The target is an outer membrane protein from Bdellovibrio bacteriovorus.

Target sequence: MKNLLITGALVLAAMTAMAEAKIGFVDMQKAIKATSAGKKATAELDAQFESEKKNFEKKEAELKTMAQDLEKKKAVMSEEAFKAKQIEYQKAVMAFRDSMAKSQNEIQKKQEQLTAPILEKMEKVIAQVSKEKGFTMVLQDTRMIVYSVAEVDLTEDVVKAYEKEK

Starting binder: MRRRSYAREARRRFQELQERFQALLEGGAEPADDGDPDDTGYLEEATDLLAAYLEVYFEMMKDILNGPPPR

In silico complex, binder last:
């Protein structure tokens, strides 16, 4: 009788210890953008994008004017002059497309350069905060979460800890 | 959903225009329709497609900037 009760208590204690998984999550995009480093990175990228946007809008308007001028002046141009201007227009359109592709690559590379050190530090901070709060696993992709209590959302805690770490 | 369909269609149309321009450059200076007195119709199409493609480009860039960085 006494040995059976002692054995039962040890099994329950062992099962309780083995069953304690604590899963949290971090909204990584929200966390990064909430840090001062992330805000600075976002501002730099937005400024570069807005500058490129203005340049492309101006260039598109110039190409529109070139096309309209070709249409208007076809009847008063020699065939040779018109063909030369058509080729010039076609090359300008191709150059415009190439410059947009180059701008996309440059902005993506700059985004990677600005955010890589933030991501590296964020992963360390997540591990530290998670360990301190007793989490065994932390998810960064919240799209699979249908429901969670607020206490397992580590986003604000991680941002605060990120800002404290030098 | 409608926004993604519009964006996908604009990219396809602009790629077609680029192929037409590339073919003209490689095949010489001949207009698409020899003897058509109004062979500038592609200029209006090009203007419309450039505006649409630029709009798609801006949408794509905003998505990149608002999404996770590429690895």

All structures and binding outcomes here are computational predictions, and none has been measured.

## Variant 1

P37F with L43Y appears to leave predicted binding about the same. Binder Tyr43 keeps the leucine's packing against target Ala67, Leu70, Glu71 and Tyr89. It also hydrogen bonds to target Gln86, while binder Tyr42 stops doing so, and position 37 loses its backbone bond to target Lys74. Gains and losses may cancel, and the starting binder remains the parent sequence.

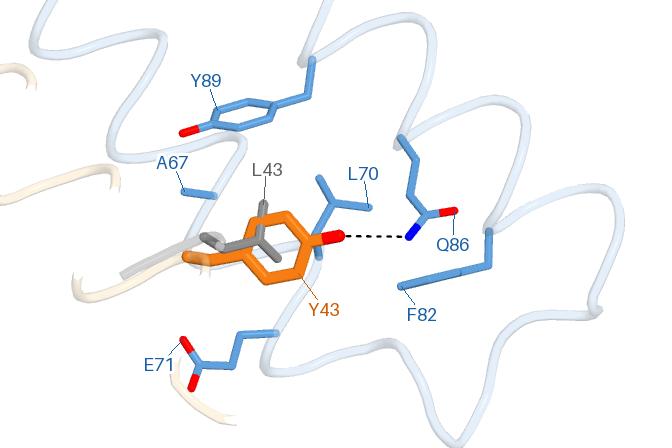
L43Y beside target Leu70, Gln86 and Tyr89, with the old side chain gray, the new one orange and target residues blue. In every panel, a dashed line is a polar contact in that particular model; the text follows the consensus of the predictions, so the two can differ.

## Variant 2

Predicted affinity for the D38E, L43Y, L54R, F58H variant goes down. Binder Tyr43 behaves as before, so suspicion falls elsewhere. Binder Arg54 forms a salt bridge with target Glu60 but gives up the leucine's packing on target Phe56 and Glu57, and binder His58 also loses target Glu57. The new charge pair probably cannot replace that packing.

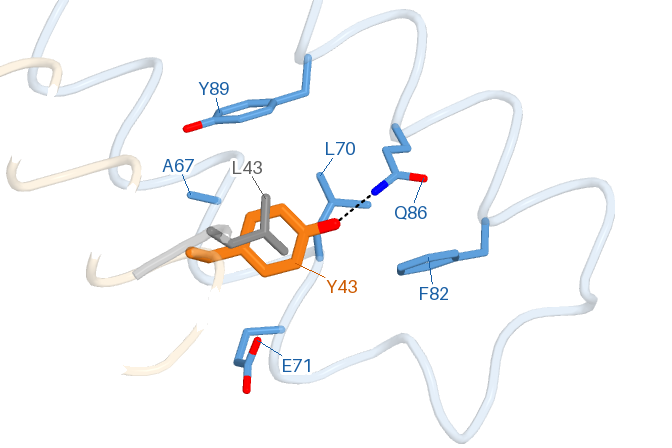
L43Y among target Ala67, Leu70, Glu71 and Tyr89.

## Variant 3

Next comes the binder carrying F14Y, E30T, L54A and L65W, which is predicted to fall far below the parent sequence. No reliable complex emerges, so only the old contacts offer clues. Binder Phe14 and Glu30 have no stable partners, whereas binder Leu54 rests on target Phe56 and binder Leu65 on target Leu45 and Phe49. Shrinking one leucine and enlarging the other plausibly spoils the fit.

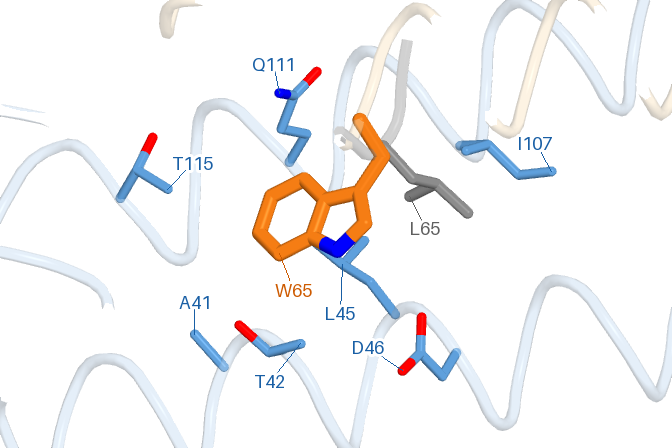
L65W near target Leu45, Ile107 and Gln111.

## Variant 4

What L24A, E30Q, L54Y and L65Y do to modelled binding is weaken it sharply. The placement is again uncertain. The same leucines are replaced, this time both by bulky rings, and binder Leu24, which lies against target Gln90, is shortened.

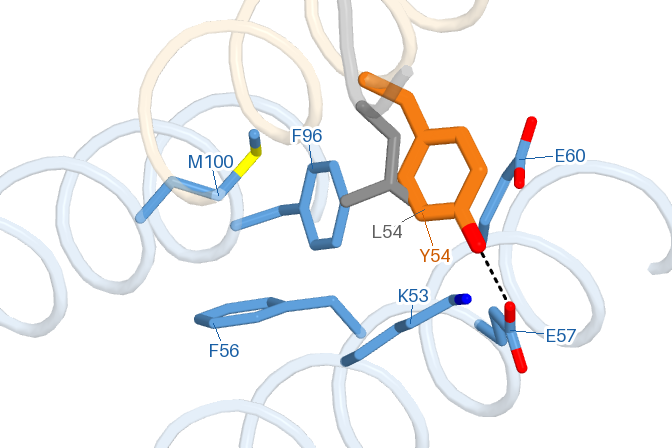
L54Y near target Phe56, Glu57 and Glu60.

## Variant 5

Compared with the parent sequence, the binder carrying F21I, L24T, T47Y and Y57I shows a loss of predicted affinity. Binder Tyr57 packs on target Phe56 and Met100 and hydrogen bonds to target Ser103 and the backbone of Met100 and Gln104. Isoleucine, lacking both ring and hydroxyl, keeps only the Met100 packing. That is a likely cost, though binder residue 21 also leaves target Val93 for Arg97.

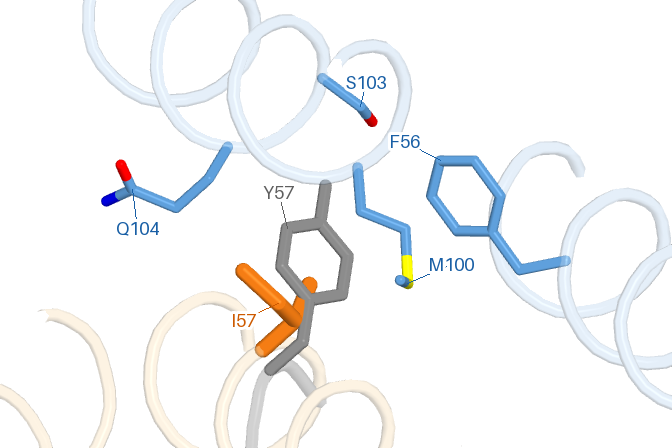
Y57I with target Phe56, Met100, Ser103 and Gln104.

## Variant 6

With M60T and M61Y, computed affinity decreases. Binder residue 60 only grazes target Gln104 either way. Binder Met61 fits among target Phe49, Gln104 and Ile107, and tyrosine loses the Gln104 contact, perhaps because a rigid ring adapts less well than a flexible chain.

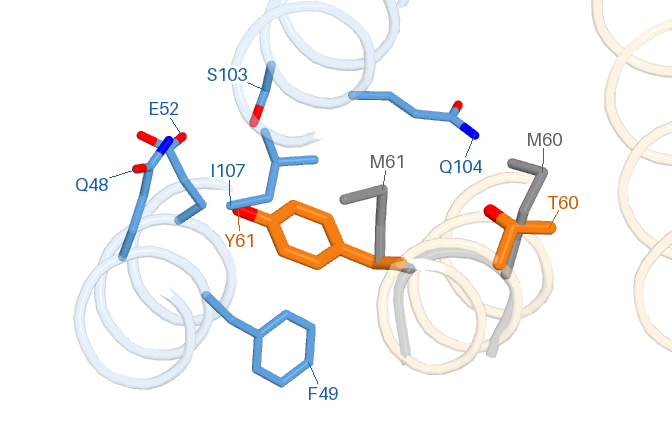
M61Y and M60T near target Phe49, Gln104 and Ile107.

## Variant 7

L54F with I64V appears to impair predicted binding severely, leaving no dependable pose. Phenylalanine is hydrophobic but may be the wrong shape for the binder Leu54 site. The other edit shortens binder Ile64, which packs on target Gln104 and Gln108, so it could also contribute.

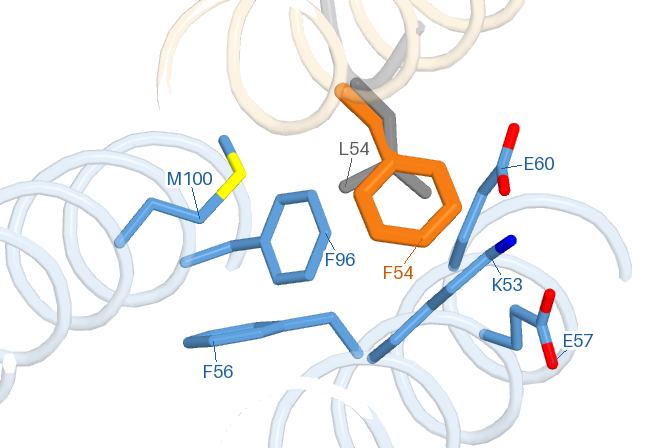
L54F near target Phe56, Glu60 and Phe96.

## Variant 8

Predicted affinity for the L24G, E44I variant stays roughly level, and the parent sequence is kept. Binder Gly24 loses target Gln90. Binder Ile44 settles onto target Glu71, while neighbouring binder Leu43 comes off it. This suggests that the binder's Leu24 contact is dispensable.

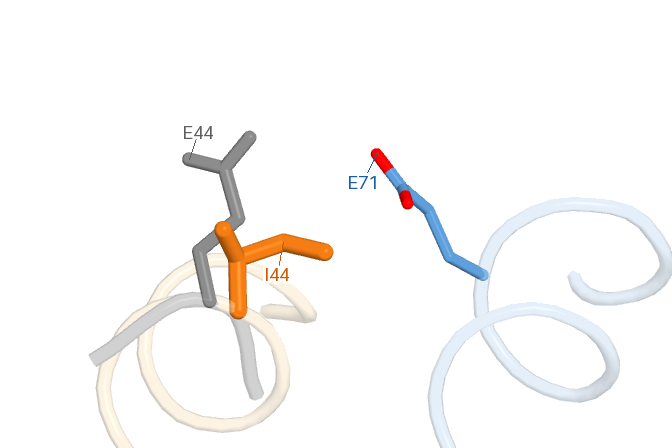
E44I beside target Glu71.

## Variant 9

The binder carrying L25T, D39N, L50G and I64V is expected to bind much more weakly than the parent sequence, and its pose is unresolved. Binder Leu50 normally covers target Leu63, Val93 and Phe96. Glycine would leave that hydrophobic patch bare and could loosen the helix. Binder Asp39 also loses the charge behind its salt bridge to target Lys74, so blame is hard to assign.

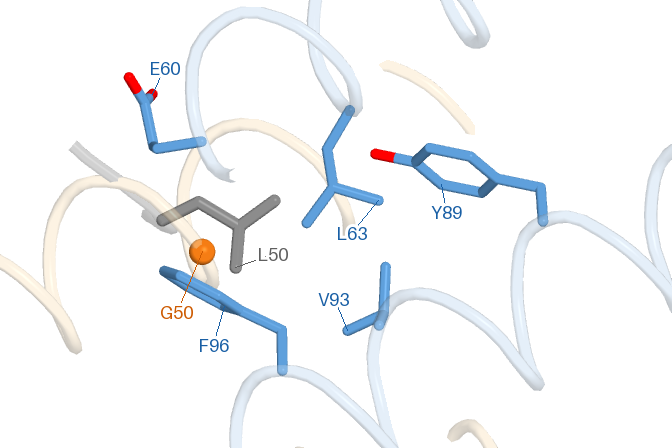
L50G near target Leu63, Val93 and Phe96.

## Variant 10

What A29I and N66D do to predicted binding is strengthen it. In the binder's loop, Ala29 has no steady partner, but Ile29 packs on target Tyr89, Gln90 and Val93 and makes backbone hydrogen bonds to target Gln86 and Gln90. The larger hydrophobic side chain may pin the loop down. Binder Asp66 adds backbone bonds to target Gln29 and Lys33, despite sitting near the like charge of target Asp46. Either edit could be responsible, and both carry forward into the new parent sequence.

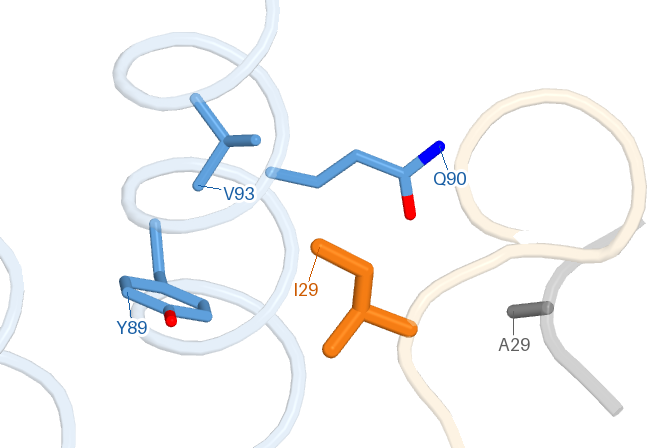
A29I with target Tyr89, Gln90 and Val93, the old binder overlaid on the new pose.

## Variant 11

Relative to the parent sequence, the binder carrying L43I, A51G, Y53D and L54V shows a large loss of computed affinity. There is no trustworthy pose to inspect. Aspartate puts a charge where binder Tyr53 meets hydrophobic target Met100, and binder Leu54 changes yet again. Glycine and the beta-branched replacements may also destabilize the binder's helix.

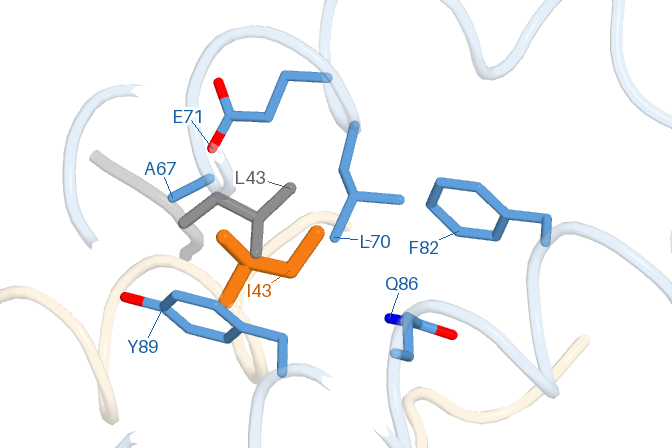
L43I near target Leu70, Glu71 and Tyr89.

## Variant 12

With G67N and R71Q, predicted affinity is about matched to the parent sequence, which stays in place. Binder Asn67 only brushes target Gln29 and Gln111, and binder Gln71 does the same to target Leu119 and Glu123. Neither gains a firm hold.

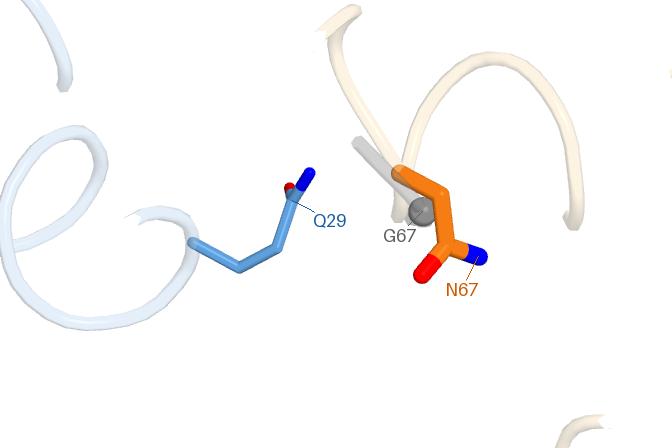
G67N beside target Gln29.

## Variant 13

F21Y, L50I, I64R and P68W together appear to improve predicted binding. Binder Pro68 hardly reaches target Gln29, but Trp68 packs against target Ile32, Ala41, Leu45, Gln111 and Ile118, with a hydrogen bond to Thr115 and a backbone bond to Lys33. A broad ring with a polar NH suits such a mostly hydrophobic pocket.

Binder Tyr21 adds a hydrogen bond to the target Val93 backbone, binder Ile50 keeps the leucine's partners, and binder Arg64 leans on target Gln111. The tryptophan looks the likeliest contributor, but it is not tested alone. All these edits join the parent sequence.

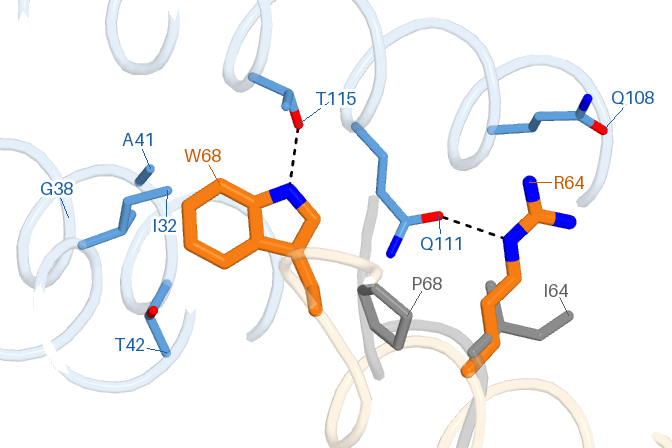
P68W and I64R with target Ile32, Ala41, Gln111 and Thr115.

## Variant 14

Predicted affinity for the P37G, Y53F, F58T, R64Q variant drops. Binder Gln64 gains hydrogen bonds to target Gln104 and Gln111. However, binder Thr58 keeps only target Lys53, abandoning Phe49, Phe56 and Glu57, and binder Phe53 shifts from target Met100 to Arg97. The lost aromatic packing probably outweighs the polar gains.

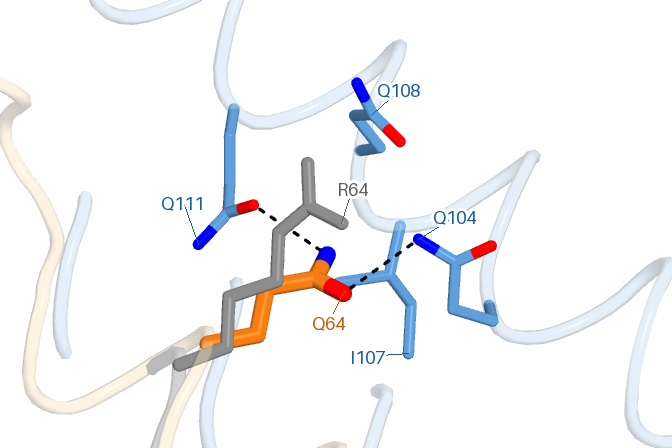
R64Q with target Gln104 and Gln111.

## Variant 15

The binder carrying A46P, I50F, A51V and L65V is modelled to bind far less well than the parent sequence. Proline at position 46 is likely to disrupt the binder's helix. Binder Phe50 loses target Leu63 and Phe96, and the shorter binder Val65 no longer reaches target Phe49 or Gln111.

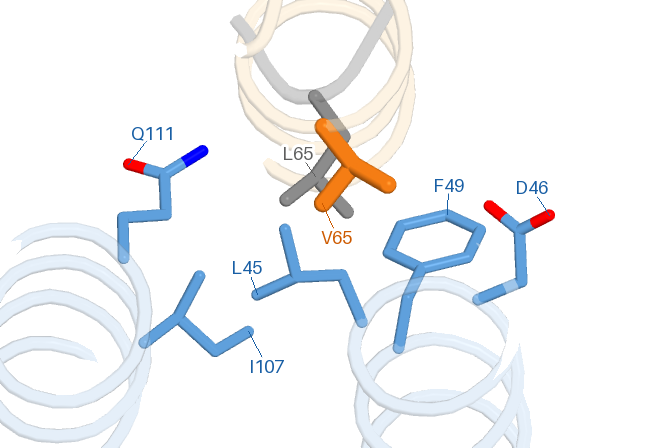
L65V near target Leu45, Asp46 and Phe49.

## Variant 16

What A32V and R71Q do to computed binding is weaken it. Binder residue 32 has no steady contact before or after, and Gln71 removes a binder positive charge from near target Arg143, which ought to help. The contacts do not explain this result.

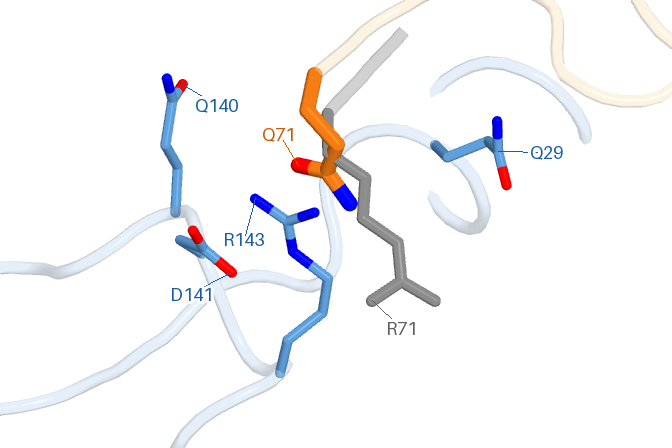
R71Q near target Gln140, Asp141 and Arg143.

## Variant 17

Against the parent sequence, the binder carrying L54I, Y57F, L65W and W68N shows a steep loss of predicted affinity. Binder Asn68 vacates the tryptophan's pocket, and binder Phe57 has no hydroxyl for the target backbone. Binder residues 54 and 57 both lose target Phe56, while binder Trp65 leaves target Phe49. Several likely anchors fail together.

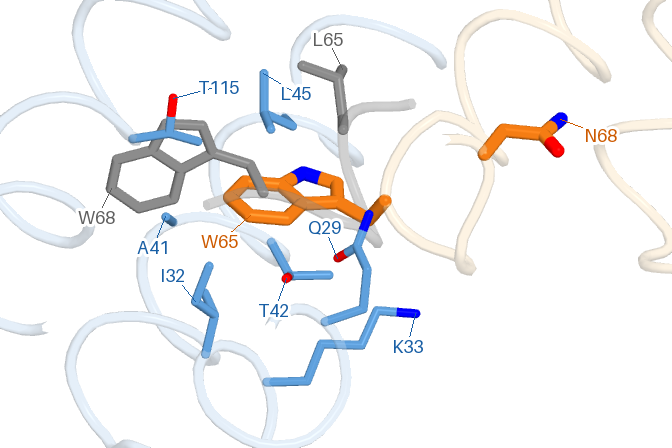
L65W and W68N near target Ile32, Leu45 and Thr115, the old binder overlaid on the new pose.

## Variant 18

With I29N and M61R, expected affinity decreases. Binder Asn29 gives up the isoleucine's packing and backbone bonds, only skimming target Gln90. Binder Arg61 gains a salt bridge to target Glu52 and a hydrogen bond to Ser103 but, like tyrosine earlier, loses target Gln104. The new polar contacts seem insufficient.

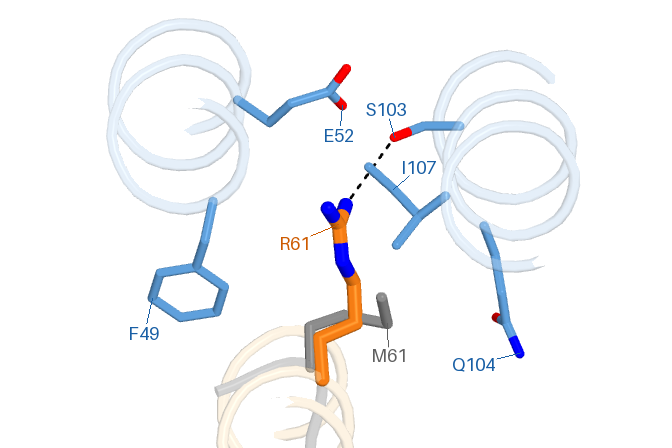
M61R with target Phe49, Glu52, Ser103 and Ile107.

## Variant 19

F14Y, L25D, G28D and Y57A together appear to impair predicted binding. Binder Tyr14 hydrogen bonds to target Gln104, and binder Asp25 trades packing on target Val93 for a salt bridge to Arg97. Binder Ala57 loses the tyrosine's packing and hydrogen bonds, a plausible cause given that the other replacements there also accompany losses.

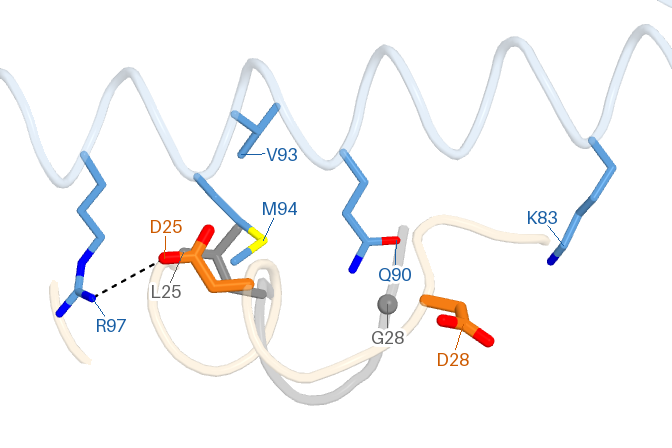
L25D and G28D near target Gln90, Met94 and Arg97.

## What the predictions favor

The best design is variant 13, carrying F21Y, A29I, L50I, I64R, N66D and P68W. It has a confidently modelled interface and is predicted to bind far better than the starting binder.

Final binder: MRRRSYAREARRRFQELQERYQALLEGGIEPADDGDPDDTGYLEEATDLIAAYLEVYFEMMKDRLDGWPPR

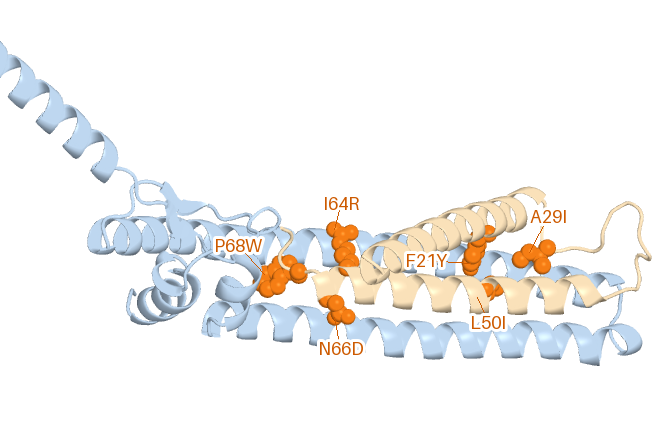
The final complex, with the target pale blue, the binder pale orange and side chains that differ from the start as orange spheres.

Every variant combines edits, so individual preferences are inferences. The predictions favor a hydrophobic stripe along the binder's second helix. That means leucine or isoleucine at 50 for target Leu63, Val93 and Phe96, and leucine at 54 for target Phe56. Binder Phe58, Met61 and Leu65 gather around target Phe49, while binder Tyr57 supplies both a ring and a hydroxyl near target Met100.

Beyond that stripe, the predictions favor hydrophobic side chains on the binder's loops: isoleucine at 29 against target Tyr89 and Val93, and tryptophan at 68 in the pocket by target Ile32 and Leu45. Binder positions 24, 37 and 44 look more forgiving.

The changes to avoid are reshaping binder Leu54 or Leu65, stripping the ring or hydroxyl from binder Tyr57, putting glycine or proline in the middle of the second helix, and trading hydrophobic packing for a salt bridge.